The target is a class IV adenylate cyclase from Bacteroidota.

Target sequence: MKKMAYKDFTIKAIVTDFSRTESLLKDLAVLKGIDHQKDTYFNVSKGKLKLRQGTIENLITHYERIEDDGMEKTIVYQYDANPTRNQIDSLFQNHKIIGTVEKIRRIYFSGIIKIHLDTLPDQRTFIEIEAIDSSDSIQSEELKAQCISMKRKLEISDEYLVKTGYLAAES

Starting binder: KLTLDEQLEQYLKYFASEIAKLIVFYERSKEGEGFVTDENLEEQLENEIKELIEFLKNYIERKKAQ

Predicted structure:
Amino acid sequence: MKKMAYKDFTIKAIVTDFSRTESLLKDLAVLKGIDHQKDTYFNVSKGKLKLRQGTIENLITHYERIEDDGMEKTIVYQYDANPTRNQIDSLFQNHKIIGTVEKIRRIYFSGIIKIHLDTLPDQRTFIEIEAIDSSDSIQSEELKAQCISMKRKLEISDEYLVKTGYLAAES
Amino acid sequence: KLTLDEQLEQYLKYFASEIAKLIVFYERSKEGEGFVTDENLEEQLENEIKELIEFLKNYIERKKAQ
């Protein structure tokens, strides 16, 4: 049986003008909702292990982000949507916490493009653009091009691009 | 600006993408790579279908108001 291929490409940037950026986003995409997220990161030897407890998204994921031509792609090792209480308890019992991040995430979408407009407790604002191909139906170069096209439409300058992740000690 | 019909088109593409992702990760879990159990998959599919119904009801009401 052929294994289905999943791929994505992500751009993240600092947002300097929230009102302008959200105005553009509302013209280009549909709001799914506003997610109040608490992300807990755990010590692992490779990648990142994260528990997300949100008002919309609840998950455990183990993943790695790899740079690809100024964007990042994700290798997913574990993805548990709506984890059980036992899975969450086991995570806390078996792993050391290395940090937590709280944020408000406005989740927008435009077809296969998911856009996150994030605000941290210290009021810093970021945008993430993720182009996702879950069915191996789009060539990687085309998927990258769609991500870059949305970046341009949202007027995101290259000088504001940052690596994904919110923990300061992520290395 | 997105019209109502464009919003519907974008939602249907988003929905298909989210369902495909769940299925891919479920199939990978059967190969020992984690993590979406049969119970978790059914619950997630039910949630996605509920969201779809809510979206379509809203779309229909907004279409009637045009």

All structures and outcomes here are computed predictions, not measurements.

Does editing the binder's tyrosine 11 to glutamine, glutamate 27 to aspartate, arginine 28 to leucine and phenylalanine 35 to valine reduce its hold? On the target, Tyr11 meets Phe109, Glu27 grazes Met4, Arg28 hydrogen-bonds to the Val76 backbone, and Phe35 lies along Tyr77 to Asp80.

Yes, the predicted hold falls sharply, and the starting design remains the current lead. No reliable pose emerges, so no single edit can be blamed.

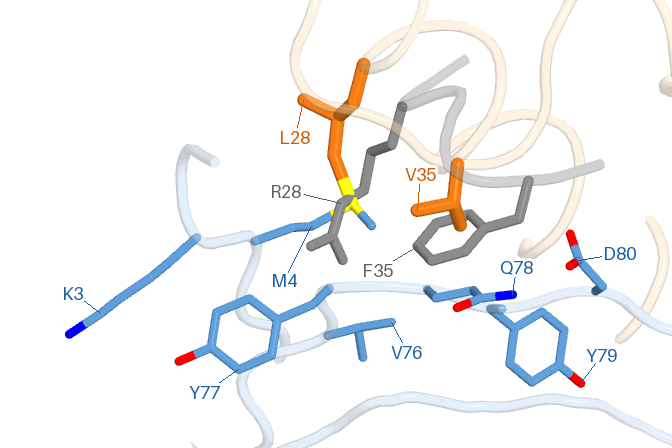
Phenylalanine 35 to valine and arginine 28 to leucine near target Val76 to Asp80, with old side chains gray, new ones orange and target residues blue. The close-ups each come from a single predicted structure, whose polar contacts are dashed; the discussion ignores those that don't recur across predictions.

What is the expected outcome of asparagine 40 to glutamine? In the binder's second helix, Asn40 only brushes target Ala81, Asn82, Thr84 and Gln87.

Probably much improved binding, and this variant becomes the current lead. Gln40 hydrogen-bonds to target Gln87 and the backbones of Ala81 and Asn82, and rests on Thr84. One extra methylene likely brings the amide within reach of these partners.

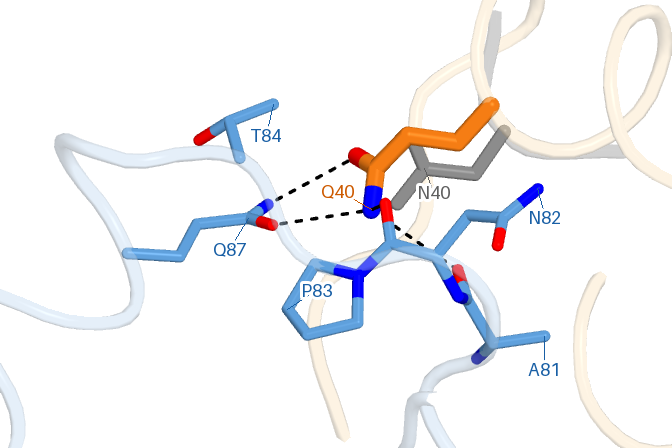
Asparagine 40 to glutamine beside target Ala81, Asn82, Thr84 and Gln87.

Is valine 36 to tyrosine bad news for binding? This loop residue sits against target Asp80.

Yes, the prediction is very bad news. The binder cannot be placed with confidence, perhaps because the ring is too bulky here.

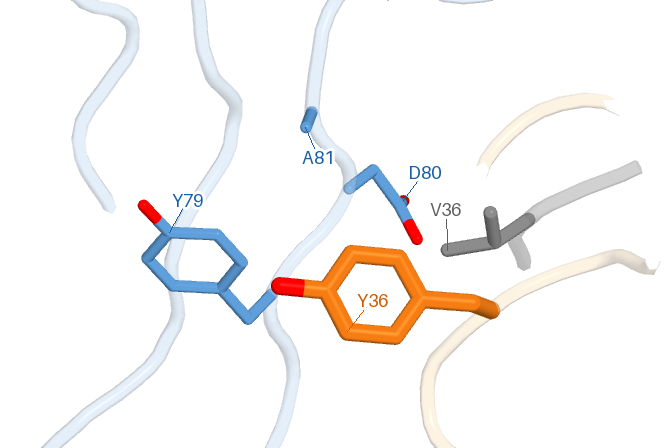
Valine 36 to tyrosine near target Tyr79, Asp80 and Ala81.

Weaker or stronger: the binder with glutamine 44 to phenylalanine? From the second helix, Gln44 touches target Ala81 and hydrogen-bonds to Asn82.

Weaker, as modelled. The ring still meets target Ala81 but cannot replace the amide's bond, and binder Gln40 loses its bond to Ala81. Both losses probably matter.

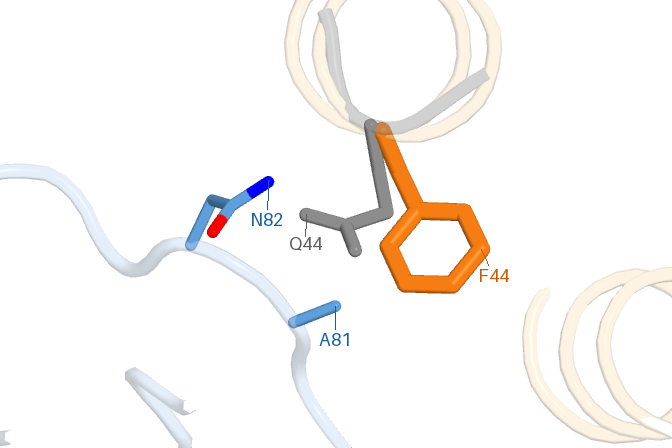
Glutamine 44 to phenylalanine beside target Ala81 and Asn82.

Does the hold loosen with glutamine 10 to methionine, glutamine 44 to phenylalanine, glutamate 46 to lysine and asparagine 47 to glutamate? First-helix Gln10 hydrogen-bonds to target Ser110 and the Gly111 backbone. Gln44 bonds to target Asn82, which Asn47 grazes, while Glu46 has no steady partner.

Yes, the computed hold is reduced. Met10 rests on target Val30 and Ser110, but positions 10 and 44 both lose their hydrogen bonds. Since Phe44 is unfavorable alone, the other edits' share is unclear.

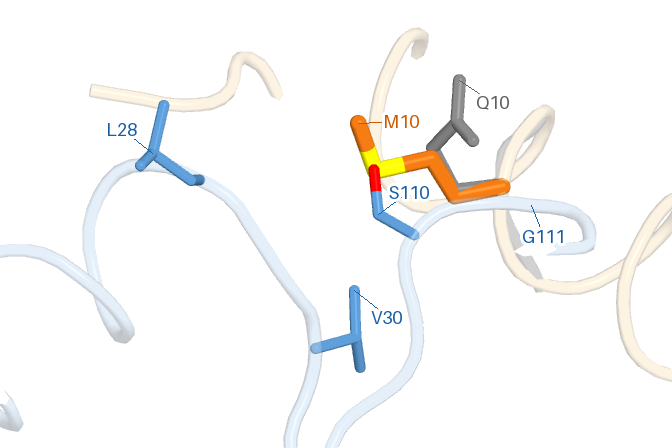
Glutamine 10 to methionine near target Val30, Ser110 and Gly111.

What should be expected from glycine 34 to tyrosine? This loop glycine lies just within reach of target Gln78 and Asp80.

Probably greatly diminished binding. Tyr34 spreads along target Val76 to Tyr79 and bonds to the Val76 backbone, but binder Lys21, Phe25 and Arg28 lose contacts with that strand. The ring seems to displace more useful interactions.

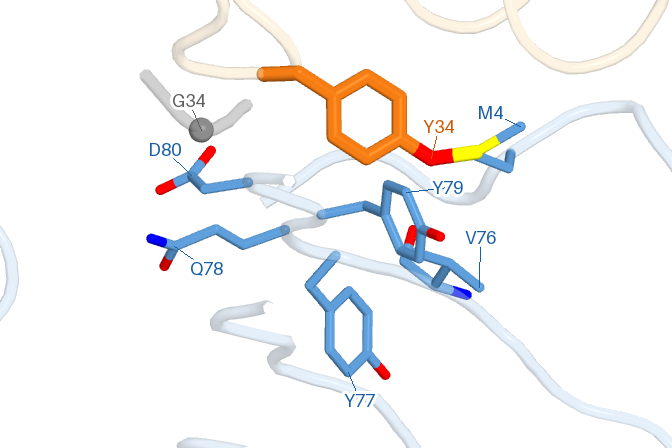
Glycine 34 to tyrosine along target Val76 to Asp80.

Is it bad news to combine alanine 20 to asparagine, phenylalanine 35 to threonine, valine 36 to methionine and glutamate 43 to leucine? On the target, Ala20 grazes Ser134, Glu43 grazes Asn82, Val36 touches Asp80, and the Phe35 backbone bonds to Asp80 and Gln87.

No, it is predicted good news, and all four enter the current lead. Thr35 keeps those backbone bonds and adds side-chain bonds to the same partners, while the Met36 backbone bonds to target Asp80. Asn20 and Leu43 settle against target Ser134 and Asn82, respectively. A small hydroxyl-bearing residue plausibly suits this polar patch, though no edit is isolated.

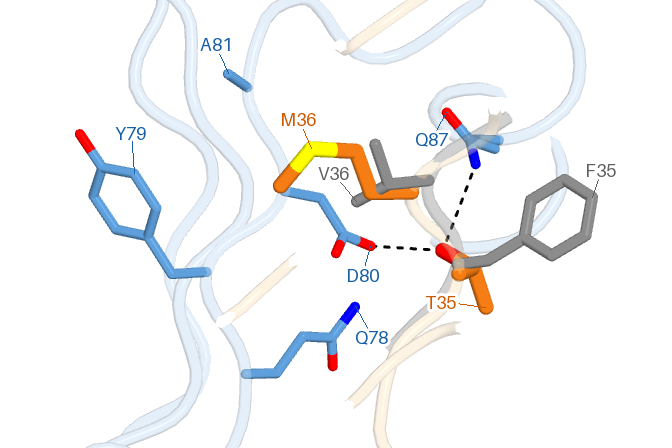
Phenylalanine 35 to threonine and valine 36 to methionine near target Asp80 and Gln87.

Weaker or stronger: tyrosine 14 to leucine with leucine 43 to glutamine? First-helix Tyr14 hydrogen-bonds to target Lys32 and leans on Phe109, while Leu43 meets target Asn82.

Much weaker, by prediction. Leu14 touches both partners but has no hydroxyl for the bond, and Gln43 still meets target Asn82. Losing the tyrosine is the likelier cause, although the edits are not separated.

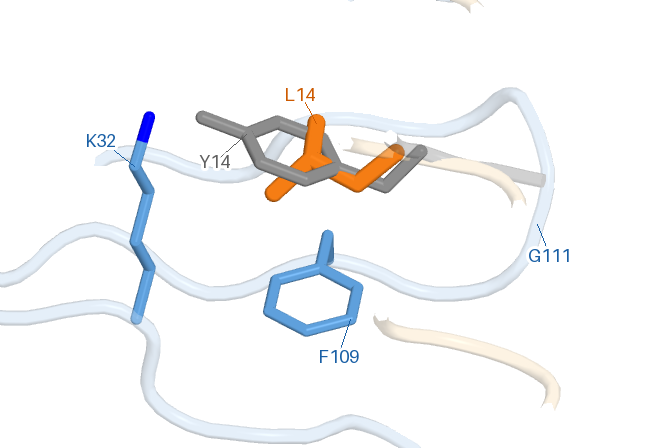
Tyrosine 14 to leucine beside target Lys32 and Phe109.

Does valine 24 to phenylalanine reduce the hold? Val24, in the first helix, contacts target Met4.

No, the modelled hold is about the same. Phe24 reaches target Tyr6 and Ser134 instead, while binder Ser17 loses its bond to Ser134 and binder Lys21 gains one. The exchanges may cancel.

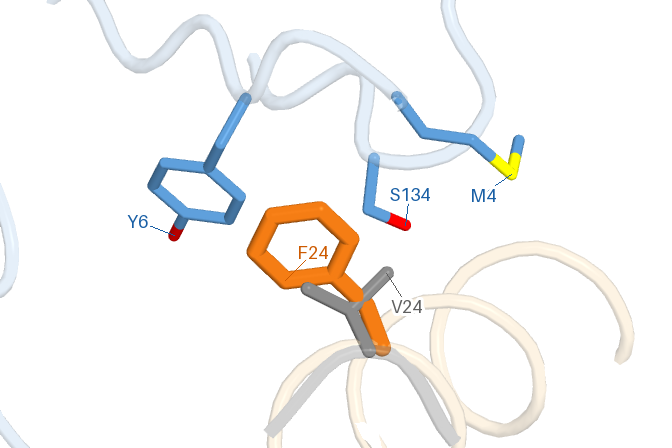
Valine 24 to phenylalanine among target Met4, Tyr6 and Ser134.

What is the expected outcome of valine 24 to phenylalanine plus aspartate 38 to glutamate? The current lead still has Val24 against target Met4, and Asp38 makes no lasting contact.

Probably unchanged binding. Phe24 now touches target Met4, Tyr6 and Ser134 together, while Glu38 stays unengaged. Extra packing here apparently adds little.

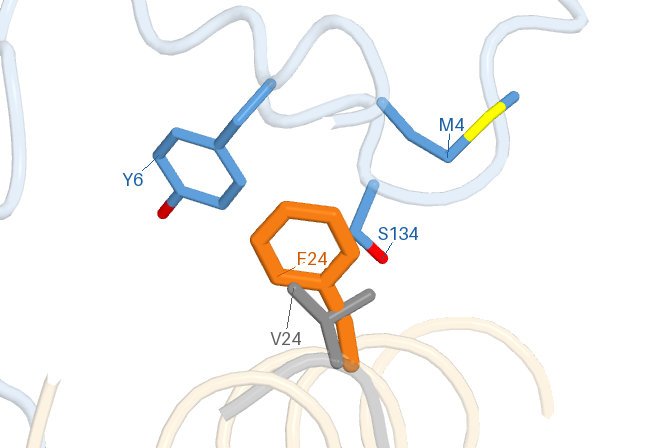
Valine 24 to phenylalanine with target Met4, Tyr6 and Ser134.

Are lysine 13 to arginine, glutamate 33 to aspartate, glutamine 40 to tyrosine and glutamine 44 to tyrosine bad news together? Lys13 touches target Gly111, Glu33 forms a salt bridge with target Lys3, and both glutamines bond to target Asn82.

Yes, predicted binding is far worse, with no dependable pose. Two large rings may disrupt the glutamines' hydrogen bonds, but there are no contacts to confirm it.

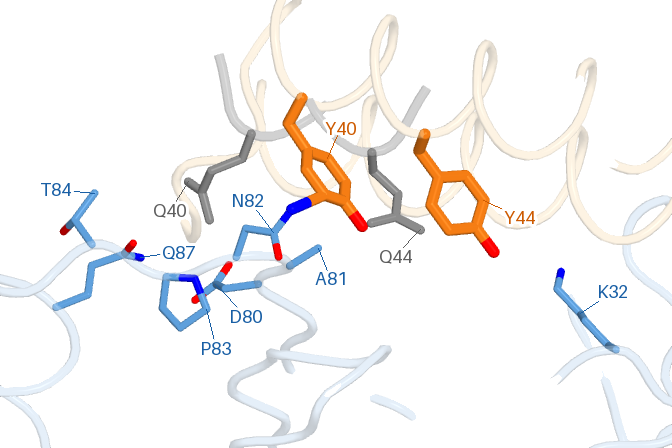
Glutamine 40 to tyrosine and glutamine 44 to tyrosine near target Ala81, Asn82 and Gln87.

Weaker or stronger: lysine 1 to glutamate, phenylalanine 25 to leucine, arginine 28 to glutamate and glutamine 40 to threonine? On the target, Lys1 touches Asp27, Phe25 nestles among Tyr6, Val76 and Tyr79, Arg28 bonds to the Met4 and Val76 backbones, and Gln40 bonds to Ala81, Asn82 and Gln87.

Far weaker, as computed, and the binder's placement is uncertain. Glutamate cannot donate arginine's hydrogen bonds and threonine lacks glutamine's reach, so several losses may combine.

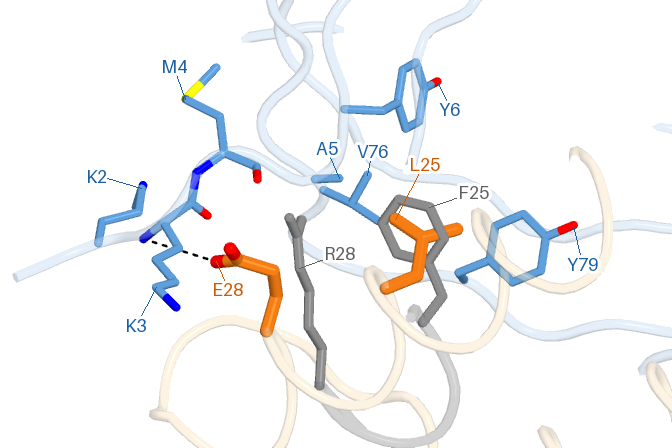
Arginine 28 to glutamate and phenylalanine 25 to leucine near target Met4, Tyr6, Val76 and Tyr79.

Does lysine 13 to isoleucine with glutamine 66 to glutamate loosen the hold? First-helix Lys13 rests on target Gly111, and terminal Gln66 has no regular partner.

No, the predicted hold is essentially unaffected. Ile13 keeps the contact and Glu66 stays free, which likely explains the tie.

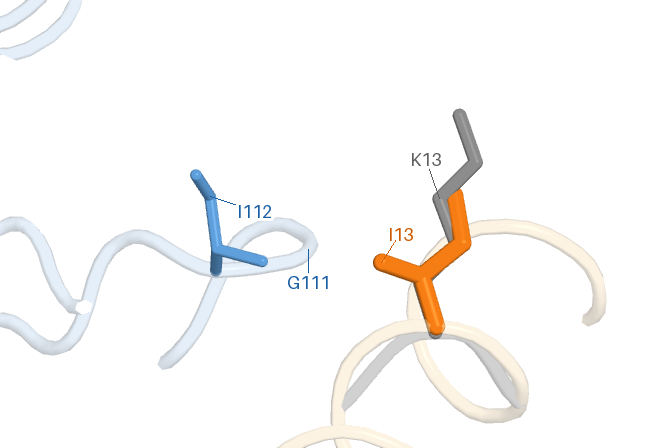
Lysine 13 to isoleucine beside target Gly111 and Ile112.

What should be expected from lysine 13 to isoleucine alone, again replacing the lysine against target Gly111?

Probably unchanged binding. Ile13 makes the same contact, suggesting that it needs no positive charge.

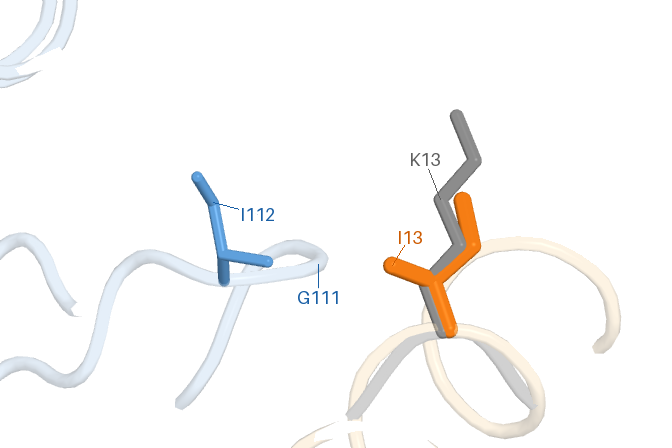
Lysine 13 to isoleucine with target Gly111 and Ile112.

Is glutamate 33 to phenylalanine bad news? This loop residue pairs its charge with target Lys3.

No, the prediction is neither good nor bad. Phe33 gives up the salt bridge and only skims target Tyr77 and Gln78, so the bridge appears dispensable.

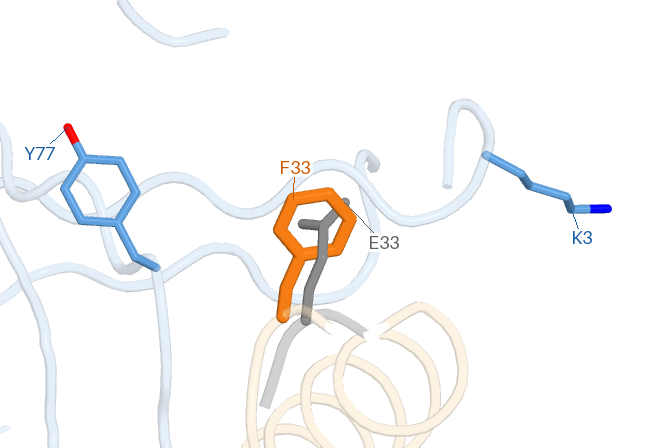
Glutamate 33 to phenylalanine near target Lys3 and Tyr77.

Weaker or stronger: glutamine 7 to glutamate, glutamate 33 to aspartate, glycine 34 to valine and glutamine 40 to methionine? On the target, Gln7 touches Val30, Glu33 pairs with Lys3, Gly34 skims Gln78 and Asp80, and Gln40 bonds to Ala81, Asn82 and Gln87.

Much weaker, in the model. Glu7 keeps its contact, Asp33 loses the bridge, and Val34 meets target Gln78. Met40 lies on target Asp80 without any of glutamine's hydrogen bonds, a plausible but unproven main cause.

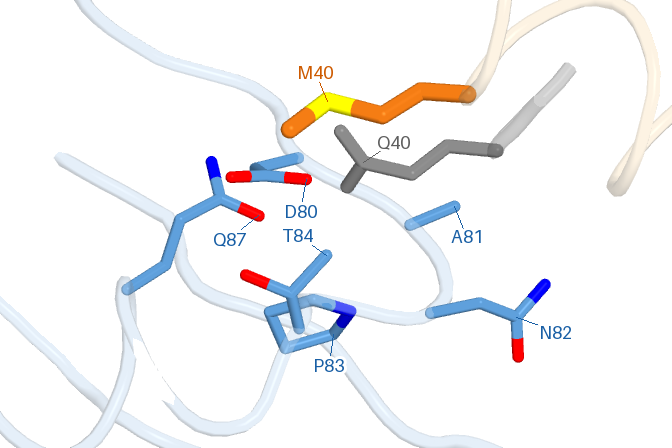
Glutamine 40 to methionine near target Asp80, Ala81, Asn82 and Gln87.

Does serine 17 to asparagine with glutamate 42 to isoleucine reduce the hold? The Ser17 backbone bonds to target Ser134, while Glu42 lacks a stable contact.

No, the computed hold stays about level. Asn17 adds hydrogen bonds to target Ile132 and Ser134 and touches Ile112, while Ile42 remains free. The contacts do not explain why this brings no gain.

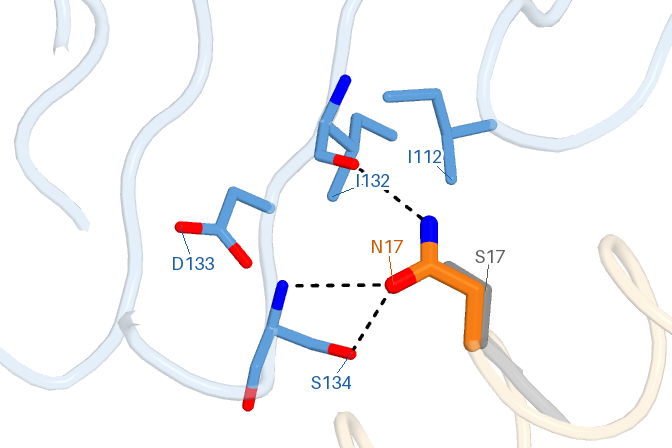
Serine 17 to asparagine among target Ile112, Ile132 and Ser134.

What is the expected outcome of leucine 22 to glutamate, glutamate 33 to aspartate, methionine 36 to lysine and glutamine 40 to lysine? On the target, Leu22 brushes Tyr79 and Ala81, Glu33 pairs with Lys3, Met36 holds Asp80, and Gln40 links Ala81, Asn82 and Gln87.

Probably diminished binding. Lys36 bonds to the target's Tyr79 backbone, but Lys40 keeps only the bond to target Gln87, Asp33 disengages, and binder Thr35 loses its bonds to target Asp80. The thinner polar network is likely responsible.

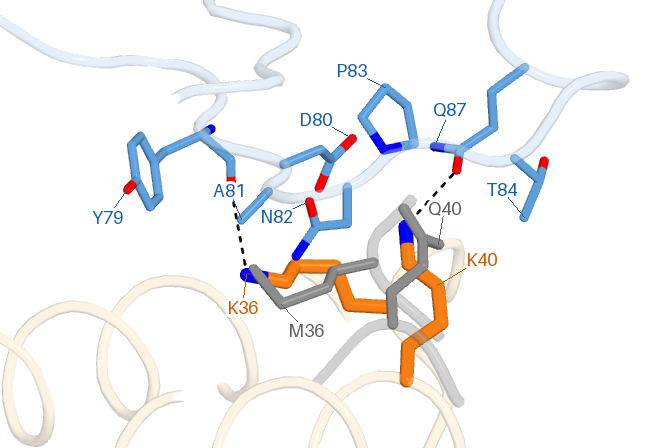
Glutamine 40 to lysine and methionine 36 to lysine near target Tyr79, Asp80 and Gln87.

Is leucine 22 to alanine with glutamate 51 to phenylalanine bad news? Leu22 lightly contacts target Tyr79 and Ala81, and second-helix Glu51 forms a salt bridge with target Lys32.

No, it is predicted good news, and both edits join the current lead. Ala22 makes no steady contact, while Phe51 lies against target Lys32 and Ile56. The ring may cover nonpolar surface while binder Glu48 pairs with the lysine's charge, though either edit could contribute.

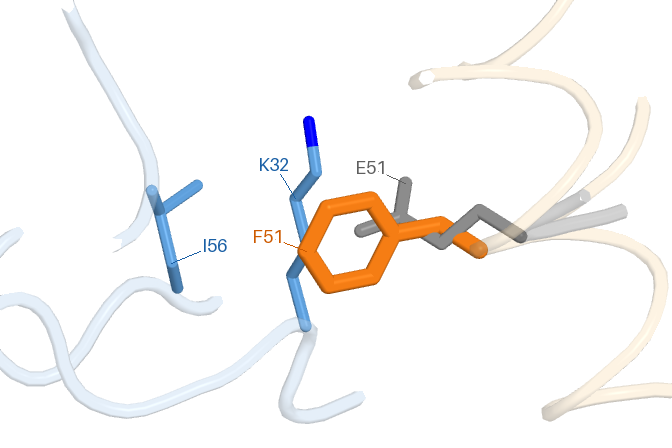
Glutamate 51 to phenylalanine beside target Lys32 and Ile56.

This variant is the best overall, predicted to bind far better than the start: KLTLDEQLEQYLKYFASEINKAIVFYERSKEGEGTMTDEQLELQLENEIKFLIEFLKNYIERKKAQ

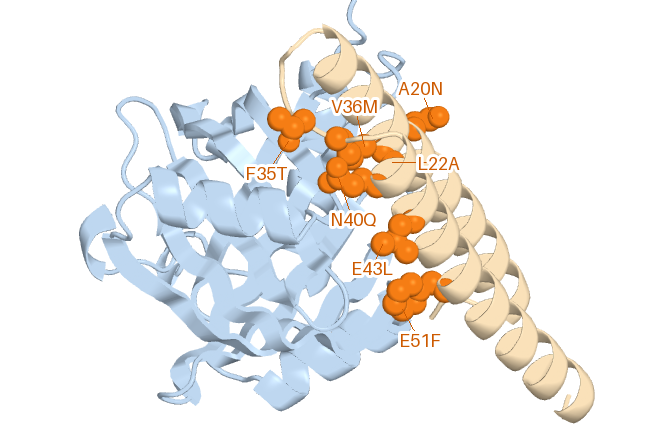
The final complex, with the target pale blue, the binder pale orange and side chains that differ from the start as orange spheres.

The predictions favor a binder that meets the target's polar patch at Asp80, Ala81, Asn82 and Gln87 with hydrogen-bonding groups of suitable reach. Binder Gln40 has the clearest support, followed by Gln44. Thr35, Met36, Leu43 and Asn20 are favored as a group, and Phe51 with Ala22 as a pair.

Along the first helix, the favored designs keep aromatic Tyr11 and Tyr14 on target Phe109, Phe25 among target Tyr6, Val76 and Tyr79, and Arg28 as a donor to the target backbone, although none is tested alone. Binder positions 13, 17, 24 and 33 tolerate change without gaining from it.

The predictions disfavor tyrosine at binder loop positions 34 and 36, phenylalanine at 44, and every combination tried that replaces Gln40. Added contacts seem to help little when they come at the cost of existing hydrogen bonds.